An aspartate with a glycine on either side is the most distinctive feature of this site: a negative charge among residues that are mostly polar or nonpolar, but uncharged. It belongs to TPD1 protein homolog 1-like, from Pentapetalae, and the binder facing it is a nanobody. Structures and outcomes alike are computed, not measured: the effect of each mutation is inferred from how a structure prediction model scores the interface.

Target sequence: MNRIGGECSKDDVAIYQGPTEPLPDGVPTYTVQILNVCASDCSISDIHVSCGWFSSARLVNPSVFRRIYYDDCLVNDGNALGPGDGISFQYANSFPYPLSVSAVSC

Starting nanobody: QVQLVESGGGLVQPGGSLRLSCVASGFLNDSAILNWFRQAPGKEREFVAGVSLLLPITYYADSVKGRFTVSRDDAKNTVYLQMNSLKPEDTGVYYCKRSSLNGPDSLWGQGTQVTVSS

Predicted starting complex, target first:
Amino acid sequence: MNRIGGECSKDDVAIYQGPTEPLPDGVPTYTVQILNVCASDCSISDIHVSCGWFSSARLVNPSVFRRIYYDDCLVNDGNALGPGDGISFQYANSFPYPLSVSAVSC
Amino acid sequence: QVQLVESGGGLVQPGGSLRLSCVASGFLNDSAILNWFRQAPGKEREFVAGVSLLLPITYYADSVKGRFTVSRDDAKNTVYLQMNSLKPEDTGVYYCKRSSLNGPDSLWGQGTQVTVSS
Repeated sequence: MNRIGGECSKDDVAIYQGPTEPLPDGVPTYTVQILNVCASDCSISDIHVSCGWFSSARLVNPSVFRRIYYDDCLVNDGNALGPGDGISFQYANSFPYPLSVSAVSC
Repeated sequence: QVQLVESGGGLVQPGGSLRLSCVASGFLNDSAILNWFRQAPGKEREFVAGVSLLLPITYYADSVKGRFTVSRDDAKNTVYLQMNSLKPEDTGVYYCKRSSLNGPDSLWGQGTQVTVSS
């Protein structure tokens, strides 16, 4: 963690993903949580996630998580997450997408 | 209405251990996050560790990784913070906070004092 001058960084946003109970037809599902784990009192907004061609057989609330371009997904409609706060969604796909934080604003 | 009550704080020497409890009145739903924060005098609150009730995951600030462990006992509506290898810089008031995933609601407990001193 490199916190010079009180700035946040993309390392202050954590993404956790785990498999959850498949749909009744057997399509796998995954639960994603994206959390602000900044140790200081930092609010983090405009969180973007590298997500490839993210799509889901189960509707994901677009205000929570949506793909805006290839490999660019927007978290929380760009709204800030305070320290320790987060969002969650579930998606359905044959494989879990690799998700990583690509950009944030402090 | 949910209330959070922290307990288990006290005075401990460096290298010692404490276990904090956060008891929730009323059941926490599976969209809840319970986080521990701490605040030293004259400083802002800082995130320490937490647990999501939706996934069986725990997460930690870098400064406490490997030393602190969060666990839960759903039968008692309680989340614990086990603090090992305590250092003077861990001194402060420890708060538990409940947040709702995907929502603006949050609720703070009253805090419990932890002092790490010779």

Residues are numbered sequentially along each chain, not by an antibody scheme. The aspartate is the target's Asp85. In the starting model, the binder's Lys97 forms a salt bridge with it and Ser99 a hydrogen bond, both from CDR3. Nearby, Asn35 of CDR1 hydrogen-bonds to the backbone of the target's Gly84. CDR2 lies over target residues Tyr16, Thr31, Gln33, Leu35 and Val37, while the framework residue Phe47 packs against Val37. This design is the first reference; a mutation is carried forward only when its trial yields a new reference.

Trial 1 is I57L/Y59M, both in CDR2. In the reference, Ile57 packs against the target's Tyr16, and Tyr59 covers Leu35 and Val37.

The pair is predicted to be strongly damaging, and the reference stays. The model does not place the new side chains reliably, so their contacts cannot explain the loss, nor can it be assigned to either mutation.

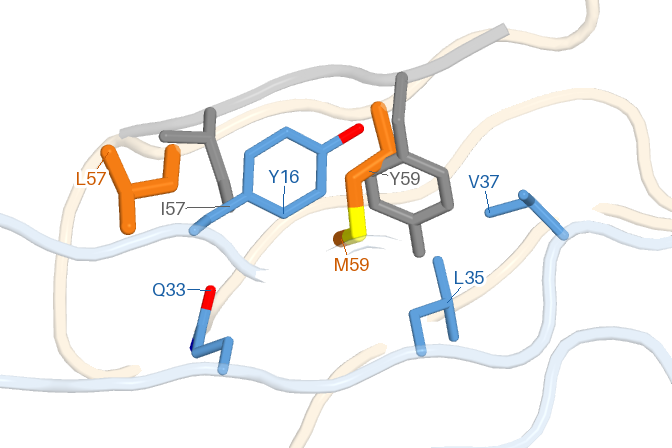
Close-up of I57L/Y59M, with the old side chains in gray, the new ones in orange and the target's Tyr16, Gln33, Leu35 and Val37 in blue. Each close-up shows one of several predicted models, with close polar atoms joined by dashes; the text counts only contacts that most of the models share.

Trial 2 is P104S, near the end of CDR3. Pro104 has no lasting contact with the target.

Computed binding goes up, and P104S joins the reference. Ser104 only just comes near the target's Asn76, while the binder's Asn102 gives up its packing on Val64. Those contacts do not account for the gain.

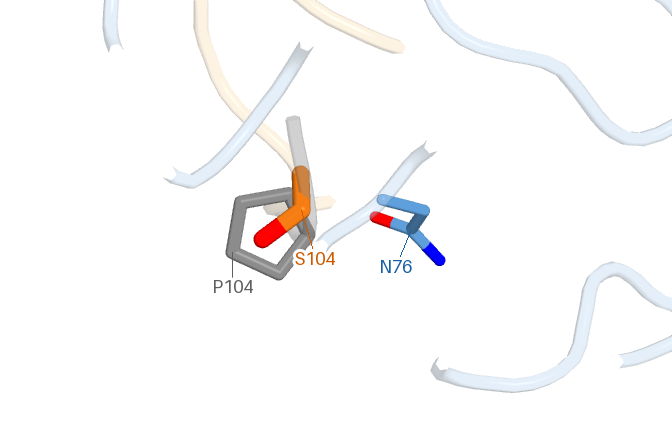
Close-up of P104S, with the old binder laid onto the new pose and the target's Asn76 drawn.

Trial 3 is S52F in CDR2. Ser52 is small and polar, and hydrogen-bonds to the target's Gln33.

Here the model returns a large predicted loss, so the reference is unchanged. Phe52 does find surface to pack on, namely Tyr16, Gln33 and Leu35, but this does not rescue the design. A likely reason is size: the ring is much bulkier than the serine it replaces.

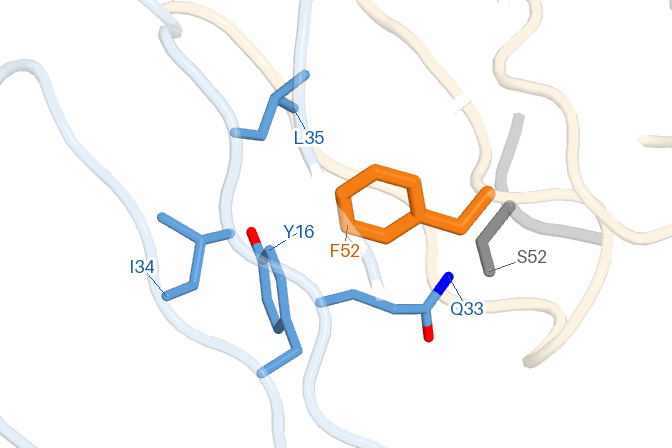
Close-up of S52F, with the target's Tyr16, Gln33, Ile34 and Leu35 drawn.

Trial 4 is S100P in CDR3. Ser100 sits at the margin of the interface, just within reach of the target's Ser88.

The mutation is predicted to be damaging, and the reference holds. Pro100 lies loosely near Gly86 instead. Around it, Lys97 gains a hydrogen bond to the backbone of Pro83, Ser99 packs on Asp85, and Leu101 pairs backbone to backbone with Ser88; Phe47 loses its packing on Gly84. On balance these changes look favorable, so the contacts leave the loss unexplained.

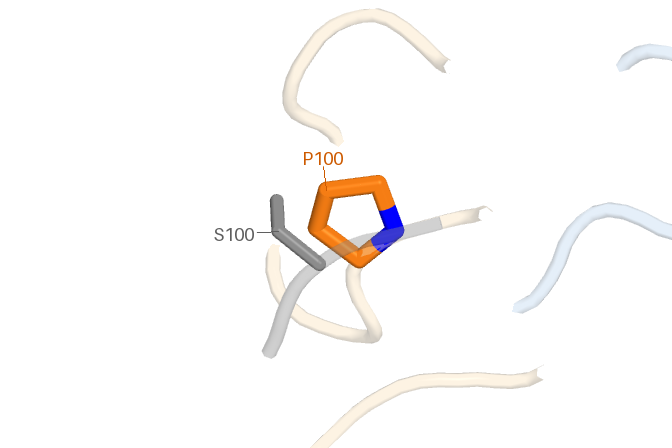
Close-up of S100P, with the old binder laid onto the new pose and no target residue close enough to be drawn.

Trial 5 is L54R in CDR2. Leu54 packs its nonpolar side chain against the target's Thr31.

Computed binding goes down sharply, and the mutation is dropped. Arg54 leaves Thr31 and makes only marginal contact with Gln90. The whole pose shifts: the binder's Leu55 loses its packing on Gln33, although Lys97 gains a hydrogen bond to the backbone of Pro83. Probably a long, charged side chain is a poor substitute for a nonpolar one here.

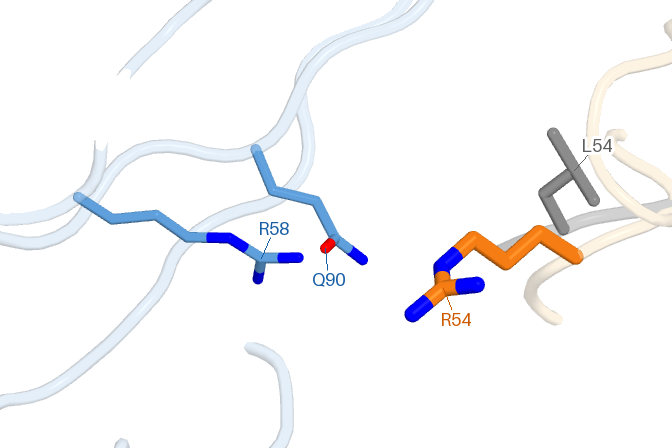
Close-up of L54R, with the old binder laid onto the new pose and the target's Arg58 and Gln90 drawn.

Trial 6 is L54S/G103V. Leu54 again starts out packed on Thr31; Gly103, in CDR3, lies at the fringe of the target's Asn61, Val64 and Ser88.

A predicted loss follows, and the reference remains. Ser54 comes only loosely near Gln33, and Val103 has no lasting contact. The pose shifts again, with Tyr59 now packing on Tyr16 and Lys97 bonding to the backbone of Pro83, while Phe47 lets go of Gly84. The lost leucine packing may contribute, but this pair cannot separate the two mutations.

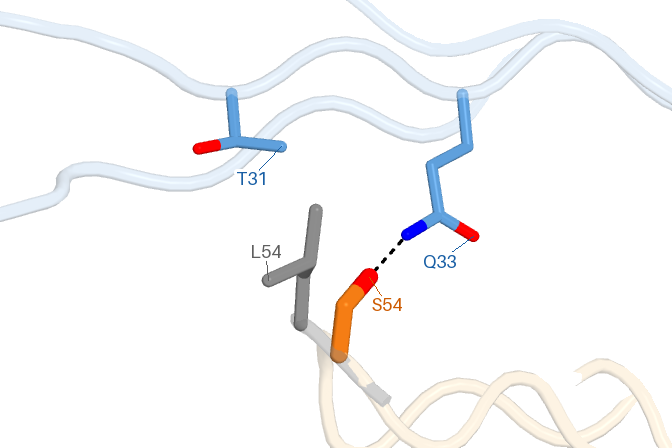
Close-up of L54S from the L54S/G103V pair, with the target's Thr31 and Gln33 drawn.

Trial 7 is L54S alone, on the same reference, so the same packing on Thr31 is at stake.

By itself the mutation is predicted to be severely damaging, and it is not kept. Ser54 now hydrogen-bonds to Gln33, yet that does not make up for what is lost. The inference is that this position depends on a nonpolar side chain larger than serine. Since L54S is harmful without G103V, the valine need not be the cause of the loss in the pair.

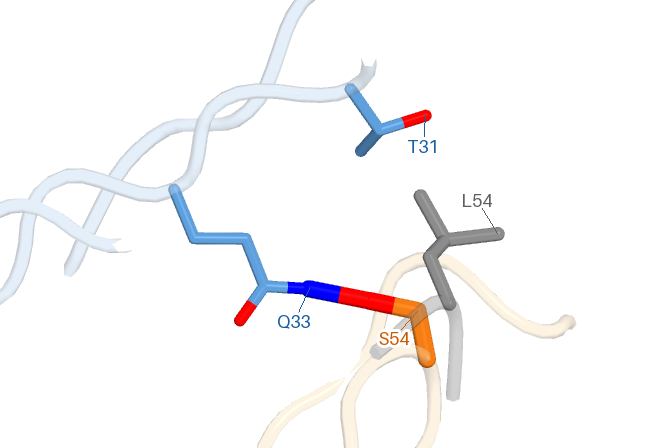
Close-up of L54S alone, with the target's Thr31 and Gln33 drawn.

Trial 8 is S52K. It returns to the serine that hydrogen-bonds to Gln33 and replaces it with a long, positively charged side chain.

The prediction is a large loss; the reference stands. Lys52 has no reliable modelled position, so its contacts say little. Its size and charge are plausible reasons, and size is what it shares with the phenylalanine tried here earlier.

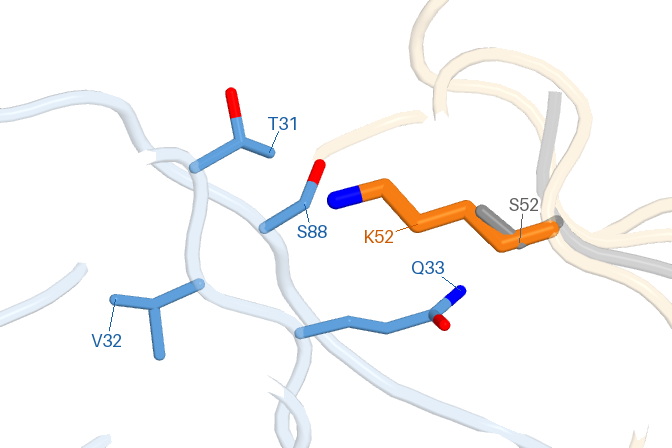
Close-up of S52K, with the target's Thr31, Val32, Gln33 and Ser88 drawn.

Trial 9 is I33L/S52A/I57V. Ile33, in CDR1, packs on the target's Leu35; Ser52 bonds to Gln33; Ile57 packs on Tyr16.

Together the three are predicted to be advantageous, and all become part of the reference. Leu33 now packs on Asp85, Val57 keeps Tyr16, and Leu101 gains packing on Gln33. Ala52 stays near Gln33 and Leu35 without the hydrogen bond, which suggests that this bond is dispensable in this combination. Which mutation brings the gain is not resolved.

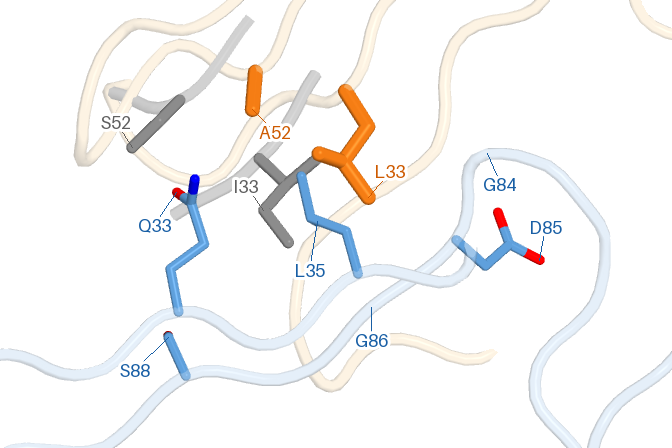
Close-up of I33L and S52A, with the target's Gln33, Leu35, Gly84, Asp85, Gly86 and Ser88 drawn.

Trial 10 is K97R/S100L in CDR3. In the current reference Lys97 is near Asp85 but no longer holds a firm salt bridge, and Ser100 lies at the edge of Gly86.

Computed binding rises again, and both mutations are carried forward. Arg97 forms a salt bridge with Asp85, opposite charges that suit each other. Leu100 stays as peripheral as the serine was. Elsewhere, Leu33 adds packing on Leu35, and Phe47 on Val37 and Cys38. The salt bridge is a reasonable explanation, though the pair does not isolate it.

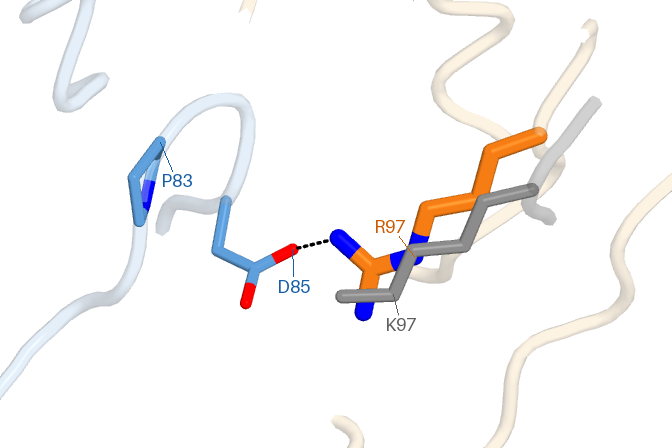
Close-up of K97R, with the target's Pro83 and Asp85 drawn.

Trial 11 is A52G/L55D/Y59F, all in CDR2. Ala52 lies close to Gln33. Leu55 packs on Tyr16, Gln17, Gly18 and Gln33, and its backbone hydrogen-bonds to Gln33. Tyr59 covers Leu35 and Val37.

The triple is predicted to be highly damaging, leaving the reference as it was. Phe59 keeps the packing of the tyrosine, but Gly52 and Asp55 have no lasting contact. Leu33 and Ser99 also lose their contacts with Asp85, and Phe47 its packing on Cys38. A charged aspartate in place of a well-packed leucine is a likely contributor, not a proven one.

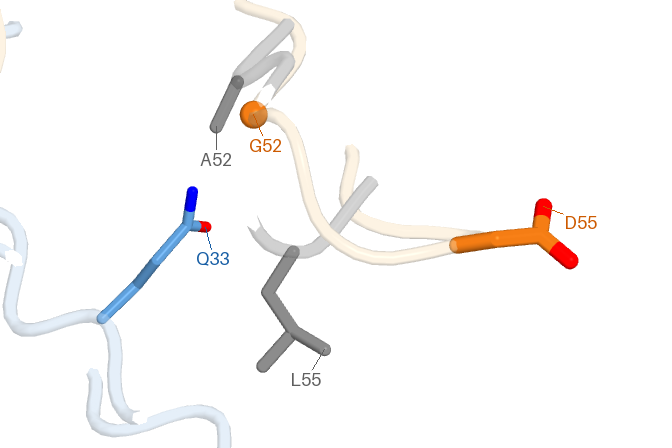
Close-up of A52G and L55D, with the old binder laid onto the new pose and the target's Gln33 drawn.

Trial 12 is L100I, at the peripheral CDR3 position beside Gly86.

It is predicted to be neutral, and the reference does not change. Ile100 stays just as marginal, while Ala61 gains packing on Ala39 and Asn102 on Ser88. Leucine and isoleucine are alike in size and polarity, which fits so small an effect.

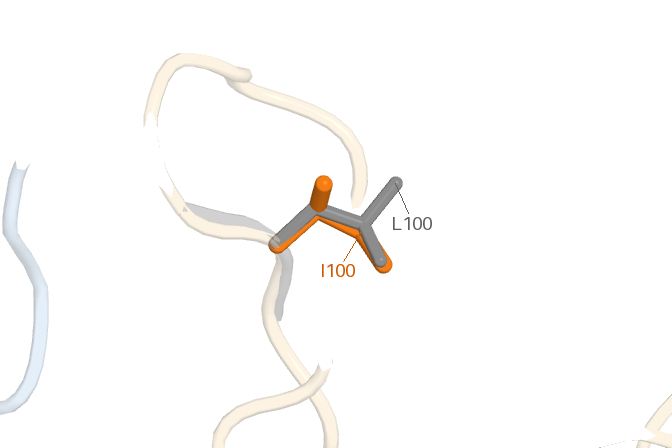
Close-up of L100I, with no target residue close enough to be drawn.

Trial 13 is L33Y/N35D/L100H. Leu33 packs on Leu35 and Asp85, Asn35 packs on Gly84 and hydrogen-bonds to its backbone, and Leu100 skirts Gly86.

The model predicts a heavy loss, and none of the three is retained. None of the new side chains is placed reliably. Asp35 would bring a negative charge into the neighborhood of Asp85, a possible source of repulsion, but the trial cannot single it out.

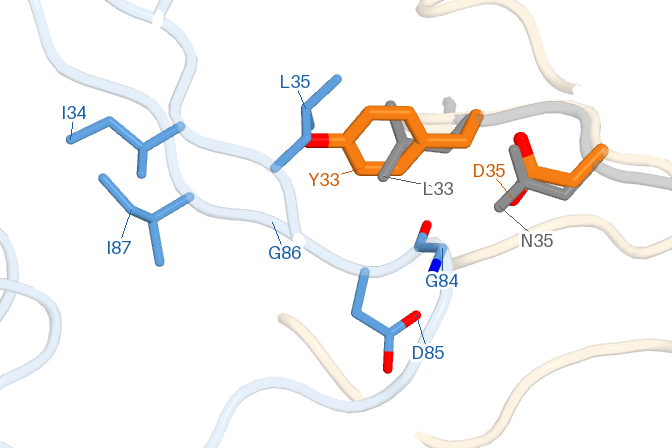
Close-up of L33Y and N35D, with the variant laid onto the earlier design's pose and the target's Ile34, Leu35, Gly84, Asp85, Gly86 and Ile87 drawn.

Trial 14 is L33N, which tests position 33 alone. The leucine there packs on Leu35 and Asp85.

This single mutation is predicted to be very damaging, so leucine stays. Asn33 hydrogen-bonds to the backbone of Gly84 but loses both packing contacts. Tyr59 gains packing on Tyr16; however, Phe47 loses Ala39, and Leu55 loses both its packing on Gln33 and its backbone hydrogen bond to it. A polar side chain probably cannot replace the nonpolar packing of leucine.

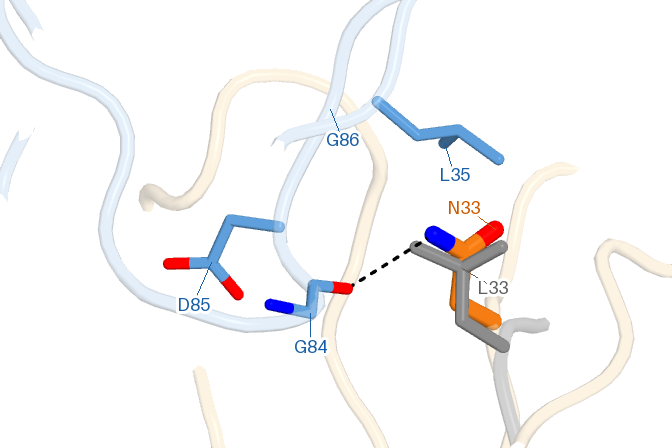
Close-up of L33N, with the target's Leu35, Gly84, Asp85 and Gly86 drawn.

Trial 15 is L34I/R97K/G103S. Leu34 and Gly103 have no lasting contact with the target, whereas Arg97 holds the salt bridge with Asp85.

The set is predicted to be tolerated, with essentially no change, and the reference is kept. Lys97 preserves the salt bridge and adds a hydrogen bond to the backbone of Pro83, while Phe47 loses packing on Gly84. Ile34 and Ser103 remain without lasting contact. Keeping the positive charge at position 97 probably explains much of this tolerance.

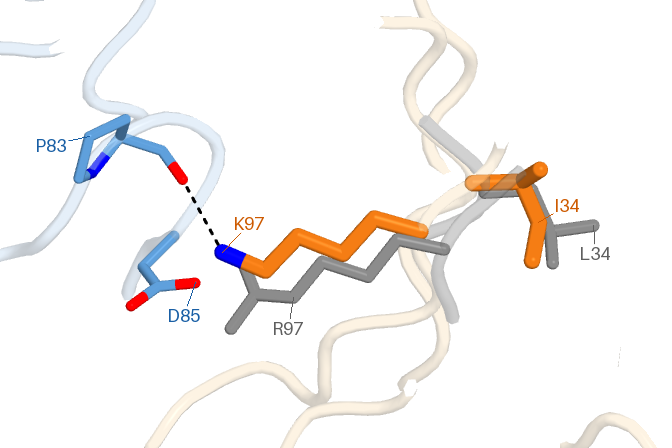
Close-up of L34I and R97K, with the target's Pro83 and Asp85 drawn.

Trial 16 is L54F/L55I/L100V. Leu54 packs on Thr31; Leu55 packs on Tyr16, Gln17, Gly18 and Gln33, with its backbone bonded to Gln33; Leu100 is peripheral.

A large predicted loss results, and the reference survives intact. Phe54 packs on Thr31 and also Ser88. Ile55 keeps Gln33 and the backbone bond and gains Thr31, but gives up Tyr16, Gln17 and Gly18. Val100 is as marginal as before, and Leu101 loses Gln33. The reduced packing at position 55 is one candidate cause, but the three mutations are not separated.

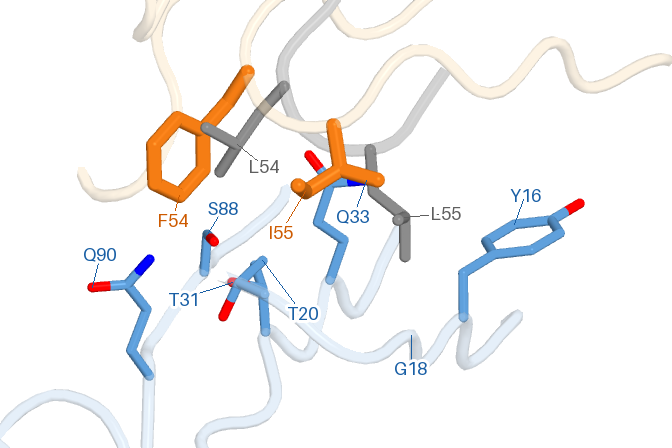
Close-up of L54F and L55I, with the target's Tyr16, Gly18, Thr20, Thr31, Gln33, Ser88 and Gln90 drawn.

The best design overall is therefore the reference set in trial 10. It carries I33L, S52A, I57V, K97R, S100L and P104S, and its computed binding is far better than that of the starting nanobody. Whether it binds in reality is unknown.

Final nanobody: QVQLVESGGGLVQPGGSLRLSCVASGFLNDSALLNWFRQAPGKEREFVAGVALLLPVTYYADSVKGRFTVSRDDAKNTVYLQMNSLKPEDTGVYYCRRSLLNGSDSLWGQGTQVTVSS

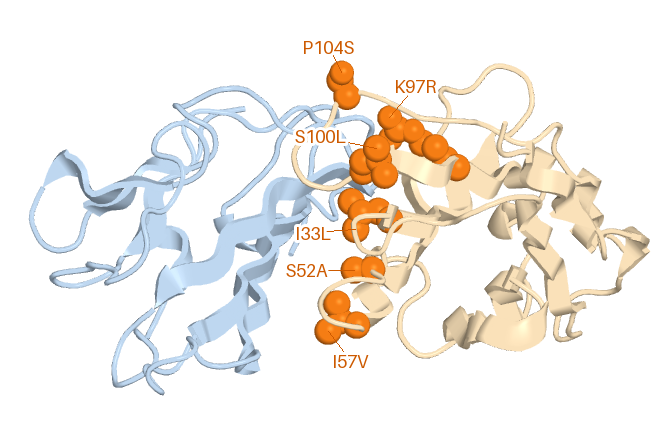
The whole final complex, with the target in pale blue, the binder in pale orange and the side chains that differ from the start as orange spheres.

What this target wants, as far as the predictions favor anything, is a nonpolar CDR2 and CDR1 surface beside a positively charged CDR3. Position 97 should carry a positive charge to meet the target's Asp85; arginine and lysine both appear workable. Position 33 favors leucine for packing on Leu35 and Asp85, and asparagine is expected to be costly. Position 54 favors leucine against Thr31: serine and arginine are each predicted to be damaging alone, while phenylalanine is tested only in company. Leucine at 55 covers Tyr16 through Gly18 and Gln33; both replacements there, aspartate and isoleucine, appear in losing combinations, so the case for it is suggestive.

Position 52 calls for a small side chain. Alanine belongs to a favorable set, whereas phenylalanine and lysine are predicted to be strongly damaging; glycine is unresolved. At 57, valine keeps the packing on Tyr16 within that same favorable set. Tyr59 and Asn35 make sensible contacts, with Leu35 and Val37 and with Gly84, but their replacements are never tested alone. Position 100 is peripheral and accepts leucine or isoleucine, though proline is predicted to hurt. Serine at 104 is favored for reasons the contacts do not reveal. Above all, the predictions advise against trading nonpolar packing at 33 or 54 for a polar group, even one that gains a hydrogen bond, and against putting bulk at 52.